Designing a minibinder against a Sulfolobaceae peptidase A2 domain-containing protein

The starting design is a 64-residue minibinder that lays its fifth strand and flanking loops along a strand of the target, a peptidase A2 domain-containing protein from Sulfolobaceae. Every structure and outcome here is computed, and none is measured.

Target: MRLMGNITQSDEIVIDGYIVKDNLKEKVTLKIDTGFTGYDVAIPSNTARKLGLNPSGYANFSTPSGNIPLATGNDAYLCLGNNKYRVIYVIHYGAYPLISNSFLKRIPEIMIIDFTNYSAIIILK

Starting binder: MITDVIKEKDILTIKFDNGDIIRIDAKENTVEIENGTSPHDLLVFFSDGIIVRIYKDGKAKIVN

A model of the two together, with the target as the first chain:
């Protein structure tokens, strides 16, 4: 299974996917955030509301402005290509969904970054 | 531009629209560039932790 991604002008890797709950899905562009650990994805609050996500807990997160409590849950899936992954998520106030470093260590077999064409190819297990 | 990526056993084959082909053998620690009609600037991560860097000048470095 192959995913196509892009490298932004700020050297961030982005990939397209869907966040899914029940029969609802939201098309998203996810940023890879190597500083994000402990959870699989960060989901923007507006996306969580549209999907009717039902968080099951809270955890404190360090932000540039201090520690804040964020809702956490596991009632959603991340779809990348034809693959569907149940995710442990955090709901955050950022504009972009984030994929954690922890998730990326488990899911891809190979990642190719092409600095000439500003693209990324991710081969999923 | 990459048009195909094929992995067979220990060999990763990367094909480009201009006919260039890069073959990476992670077991033998080799990188071969076929045709080489354009420079390539790549970073390749394998799930076992191997990182391959291919520079525009045709040099390659493999980190295990």
């Amino acid at each position: 299974m192959r995913l196509m991604g892009n490298i932004t002008q700020s050297d961030e890797i982005v990939i397209d996917g869907y966040i899914v709950k029940d029969n609802l899905k939201e098309k998203v562009t996810l940023k890879i955030d190597t500083g994000f650990t402990g959870y699989d994805v960060a989901i923007p609050s507006n996306t969580a509301r549209k999907l009717g996500l039902n968080p099951s807990g809270y955890a404190n997160f360090s932000t540039p402005s201090g520690n804040i409590p964020l809702a956490t849950g596991n009632d959603a899936y991340l779809c990348l290509g034809n693959n569907k992954y149940r995710v442990i998520y955090v709901i955050h106030y950022g504009a972009y969904p984030l994929i954690s470093n922890s998730f990326l260590k488990r899911i891809p077999e190979i990642m190719i970054i092409d600095f000439t064409n500003y693209s990324a190819i991710i081969i999923l297990k | 531009m990459i048009t195909d990526v094929i992995k067979e056993k220990d060999i990763l084959t990367i094909k480009f629209d201009n006919g260039d082909i890069i073959r990476i053998d992670a077991k033998e620690n080799t990188v071969e560039i076929e045709n080489g009609t354009s420079p390539h600037d790549l970073l390749v991560f394998f799930s076992d932790g191997i990182i391959v860097r291919i520079y525009k000048d045709g040099k390659a470095k493999i980190v295990n």

Binder residues D41, L43, F45 and S47 form backbone hydrogen bonds with target F115, I113, M111 and E109, respectively. Nonpolar binder side chains cover target I110, I112, I121 and I123, while binder D4 and K7 form salt bridges with target R2 and E109. Each mutant is built from and compared with the parent sequence, the best design so far.

Mutant 1 combines N29K, P39G and K61E. Binder P39, in a loop, grazes target T116; the other two have no steady contact. The predicted effect on binding is a wash. G39 gains a backbone hydrogen bond to target T116, with no evident net benefit.

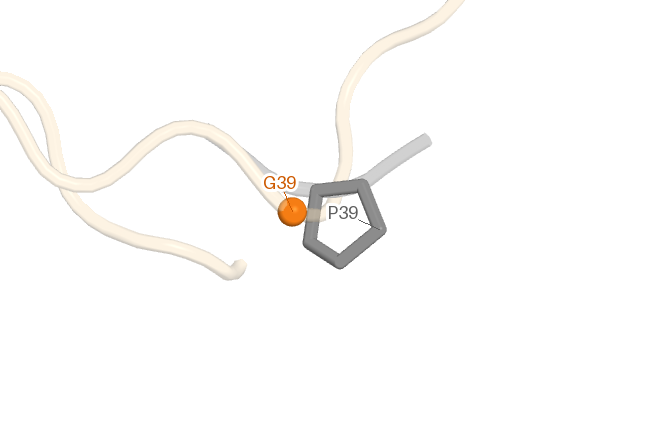
P39G, with no target residue near enough to draw; close-ups show old side chains gray, new ones orange and target residues blue. Dashes in these pictures mark polar contacts in a single prediction; the text goes by what most predictions agree on, which may be fewer bonds.

Mutant 2 carries V44A, in the fifth strand, where valine rests against target I112. Put simply, the binder is expected to stick about as before. Alanine only brushes target M111 and I112, so valine's extra bulk seems dispensable.

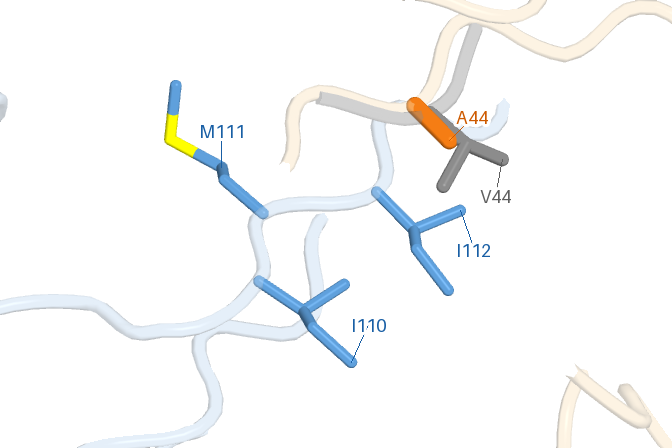
V44A beside target I110, M111 and I112.

Mutant 3 combines K7E, L42K and V44R. Binder K7 meets target E109 and I110, L42 meets target D114, and V44 meets target I112. Predicted binding is far lower, and no reliable bound arrangement emerges. Glutamate could repel target E109, and the positive charges may suit a largely nonpolar face poorly, but these effects cannot be separated.

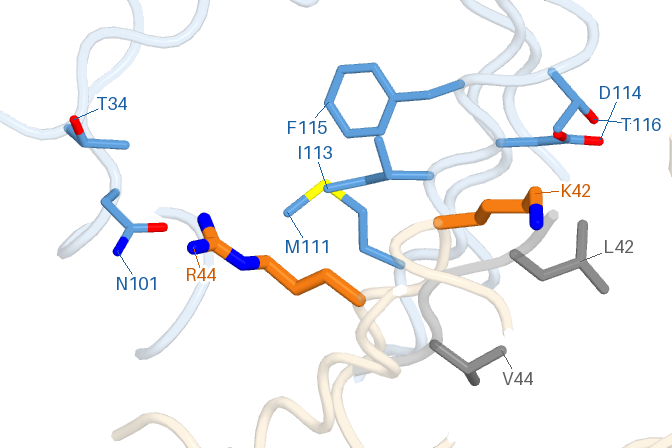
V44R and L42K near target M111, I113, D114 and F115.

Mutant 4 combines L12H, D41K and L42W. The original residues touch target I110, F115 and D114, respectively. A large impairment is predicted. The complex is too uncertain to read contacts from; polar histidine beside target I110 or crowding by tryptophan could be responsible.

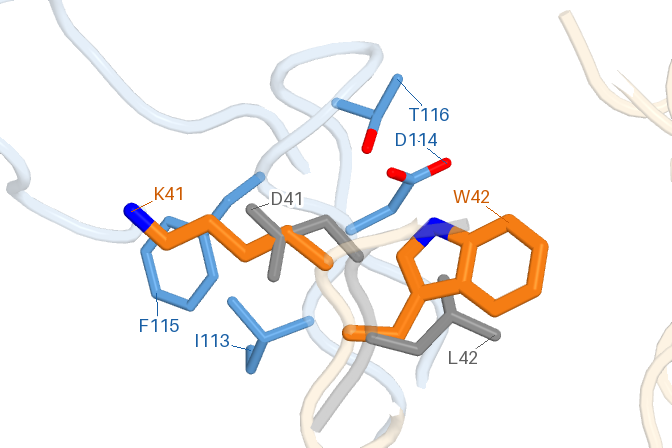
D41K and L42W near target I113, D114, F115 and T116.

Mutant 5 combines I11V, F45T and K61V. Only binder F45 has steady contacts, lying across target M111 and I113. The modelled grip is about unchanged. Threonine loses that side-chain packing but keeps the backbone bond to target M111, suggesting that strand pairing matters more here than the ring.

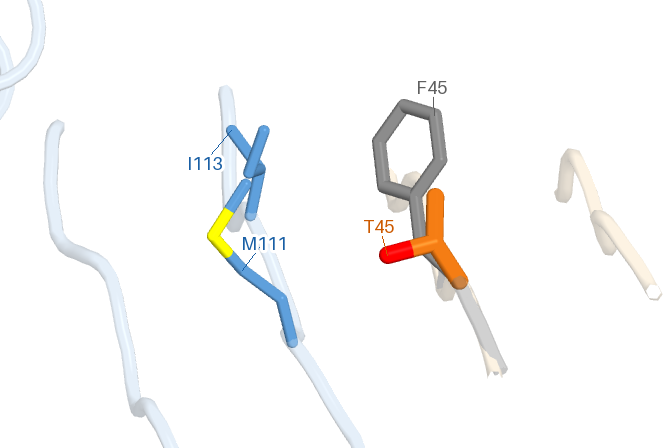
F45T beside target M111 and I113.

Mutant 6 combines D41T, L43Y and F46Q. Binder D41 touches target F115, L43 touches target I113 and F115, and F46 covers target I110. Computed binding is lower. T41 adds a backbone bond to target T116, but Y43 stops packing against target I113 and Q46 only skims target E109 and I110. The binder also loses K7's salt bridge and R53's contact with target F115. Polar glutamine over a hydrophobic patch is one plausible cause.

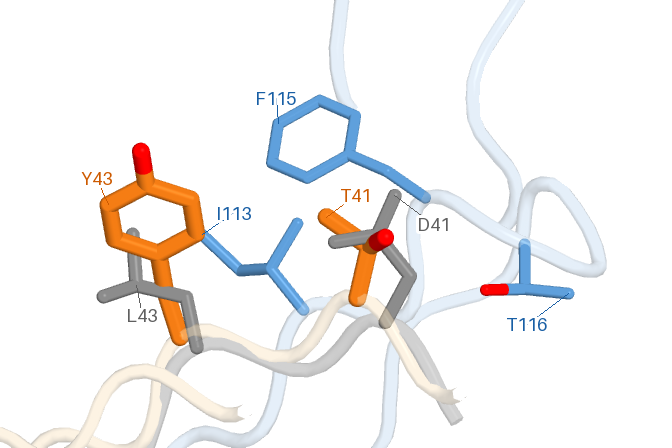
L43Y and D41T beside target I113, F115 and T116.

Mutant 7 carries S47A, in the loop where serine lies against target E109. The prediction is again a wash. Alanine keeps both that contact and the backbone bond, so the hydroxyl appears to add little.

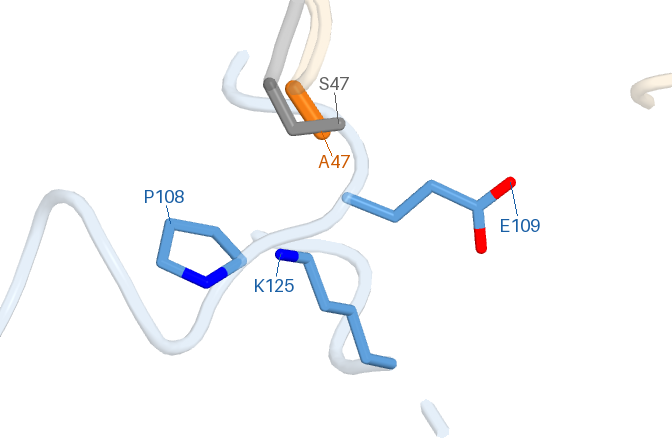
S47A near target P108, E109 and K125.

Mutant 8 carries L12I, in the second strand, where leucine touches target I110. The binder is predicted to hold about as tightly. Isoleucine, equally large and nonpolar, maintains the contact.

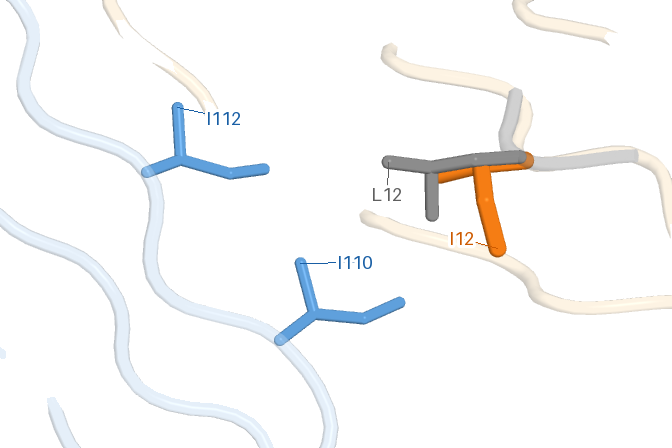
L12I beside target I110 and I112.

Mutant 9 combines D4E, F45I and F46L. Binder D4 pairs with target R2, F45 covers target M111 and I113, and F46 covers target I110. Expected binding is steady. E4 loses the salt bridge and I45 keeps only its backbone bond, while L46 still covers target I110. Neither ring seems essential.

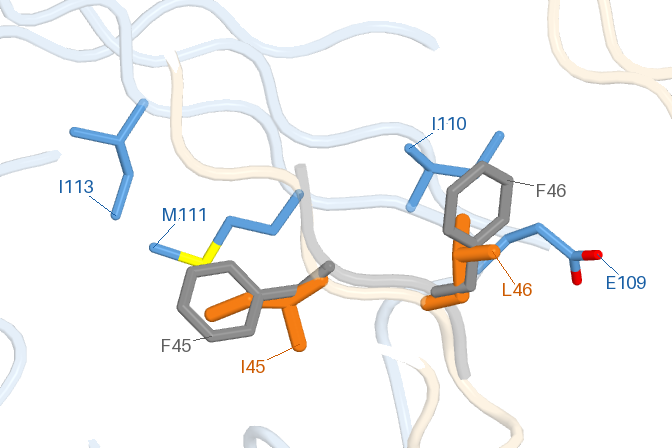
F45I and F46L near target E109, I110, M111 and I113.

Mutant 10 carries P39A, replacing the proline that grazes target T116. Little effect on binding is predicted. Alanine's contact is just as faint, consistent with a tolerant position at the interface edge.

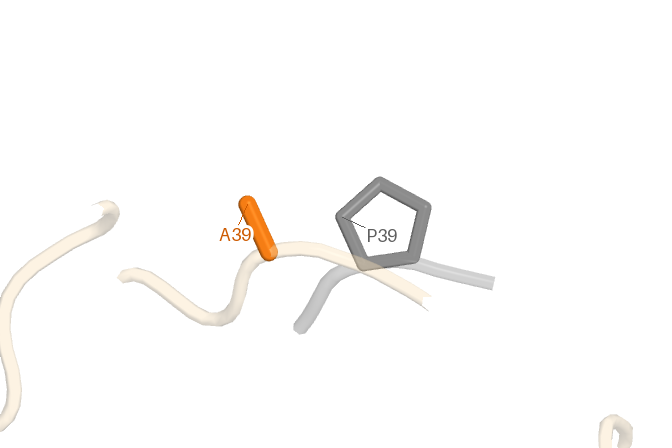
P39A, with no target residue near enough to draw.

Mutant 11 carries L43V, where leucine lies against target I113 and F115. The binder should stick much as before, by prediction. Valine retains the backbone bond and the contact with target F115. Side-chain packing on target I113 disappears, as does binder R53's contact with target F115, so both look expendable.

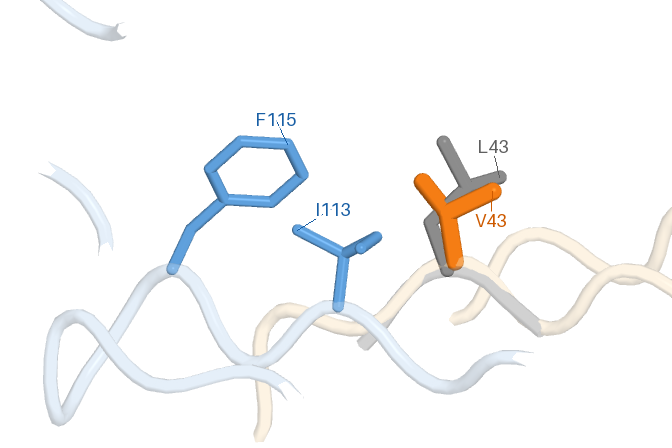
L43V beside target I113 and F115.

Mutant 12 carries F45R, replacing the ring over target M111 and I113. Modelled binding holds level. Arginine keeps its backbone bond and packing with target M111, loses target I113 and hydrogen-bonds to target N101; binder K7 also settles against target E109. This position apparently accommodates even a charge.

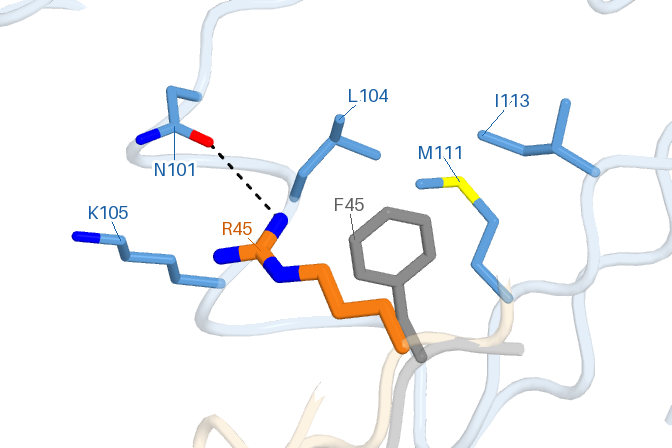
R45 replacing F45, near target N101, K105, M111 and I113.

Mutant 13 combines I14V, L42T and L43M. Binder I14 touches target I112, L42 touches target D114, and L43 touches target I113 and F115. An impairment is predicted. V14 and T42 make only glancing contacts, although binder D41 gains a backbone bond to target T116. The losses around M43 match those tolerated with valine, so the thinner packing at 14 and 42 is the likelier cause.

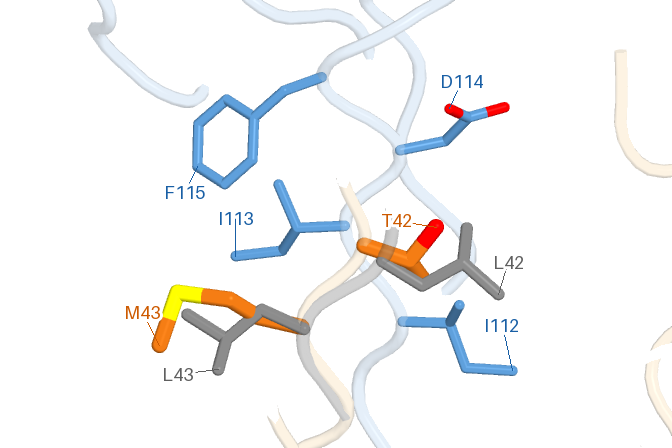
L43M and L42T near target I112, I113, D114 and F115.

Mutant 14 carries S47R, at the serine adjoining target E109. Put simply, the binder is predicted to stick more tightly. Arginine forms a salt bridge with target E109, while binder K7 loses its own, and hydrogen-bonds to the backbone of target R106, I107 and P108. These bonds at the end of a target helix probably outweigh the nearby like charge of target K125. This mutant becomes the parent sequence.

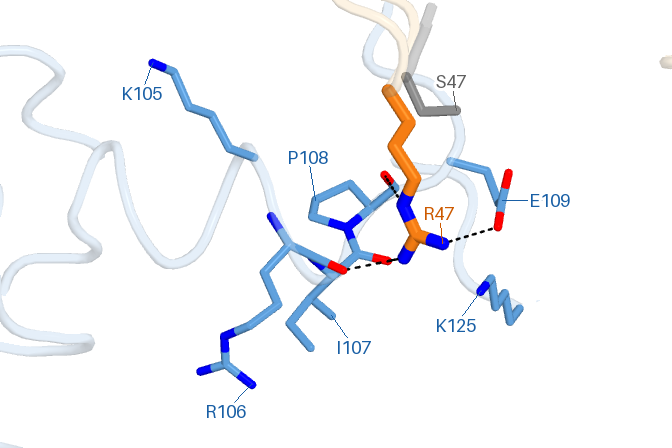
S47R near target R106, I107, P108, E109 and K125.

Mutant 15 combines L12M, D41Y and L42G. The old residues contact target I110, F115 and D114, respectively. Computed binding is far lower, with no dependable placement of the binder. Glycine removes a side chain and may loosen the pairing strand, though the other replacements could contribute.

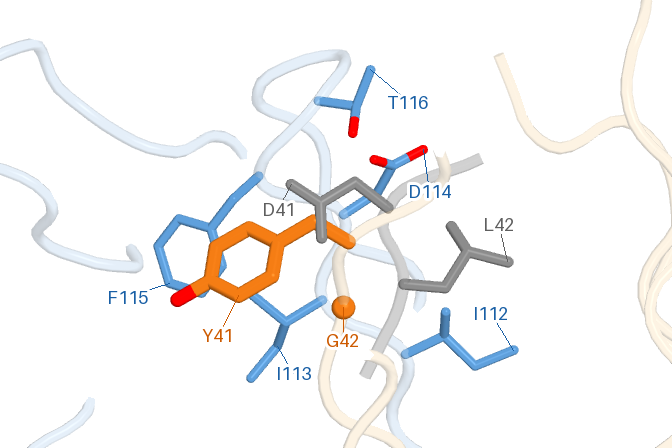
D41Y and L42G near target I113, D114, F115 and T116.

Mutant 16 combines T37D, R47S and I50K. Binder R47 engages target R106 through E109; the other two have no steady contact. The prediction is an impairment. Serine gives up arginine's side-chain bonds, while binder K7 regains its salt bridge. Undoing the previous gain is probably explanation enough.

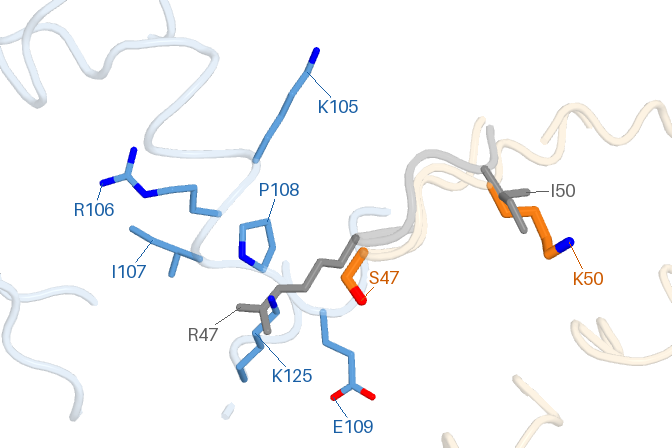
R47S and I50K, with target R106, P108, E109 and K125.

Mutant 17 combines L43F, V44I and R47K. Binder L43 touches target I113 and F115, V44 touches target I112, and R47 engages target R106 through E109. The binder is expected to hold more tightly. F43 packs only against target F115, which binder R53 no longer touches, and I44 covers target I112. K47 keeps the salt bridge and the bond to target R106 without the close approach to target K125. Binder D41 gains a backbone bond to target T116. Fuller packing or less repulsion could explain the gain, but no replacement is isolated. All three enter the parent sequence.

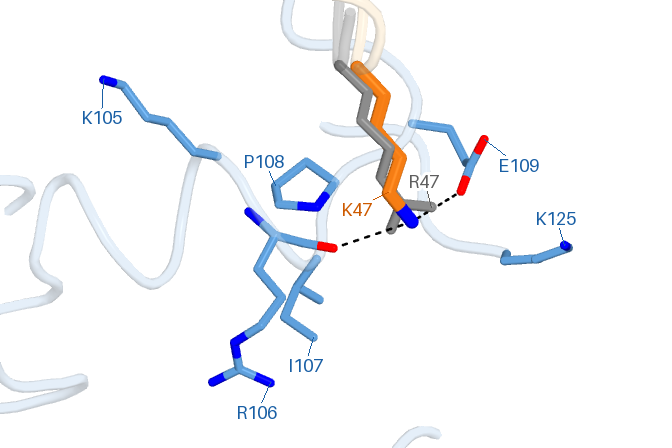
R47K near target R106, P108, E109 and K125.

Mutant 18 carries D41K, where aspartate touches target F115 and bonds through its backbone to target F115 and T116. Predicted binding is steady. Lysine preserves all these contacts, so charge seems unimportant here, which points toward the other replacements in mutant 4.

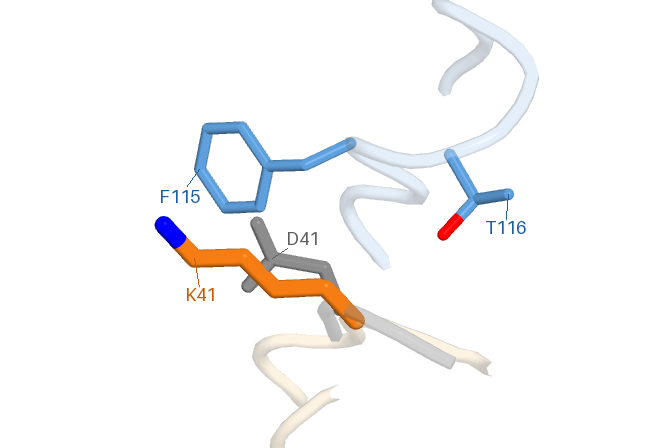
D41K beside target F115 and T116.

The best design is mutant 17, which differs from the start by L43F, V44I and S47K. Its modelled interface is confident, and its predicted binding is far better than the start's.

Final binder: MITDVIKEKDILTIKFDNGDIIRIDAKENTVEIENGTSPHDLFIFFKDGIIVRIYKDGKAKIVN

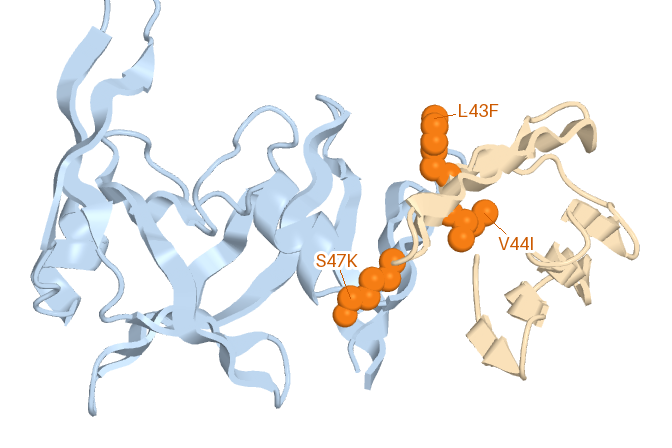
The final complex, target pale blue and binder pale orange, with side chains that differ from the start as orange spheres.

The predictions favor a binder that pairs with target E109 through F115 using backbone bonds from positions 41, 43, 45 and 47. Position 47 does best with a long, positive side chain reaching target E109 and the backbone of target R106. Positions 41 and 45 tolerate varied side chains, while 43 suits a nonpolar one against target F115. Nonpolar residues at 12, 14, 44 and 46 cover target I110 and I112, with 2 and 5 extending the patch toward target I121 and I123.

The predictions discourage polar or charged residues over that patch, and they favor keeping binder L42. Every mutant that replaces this leucine fares worse, although each carries other replacements, so its importance remains an inference.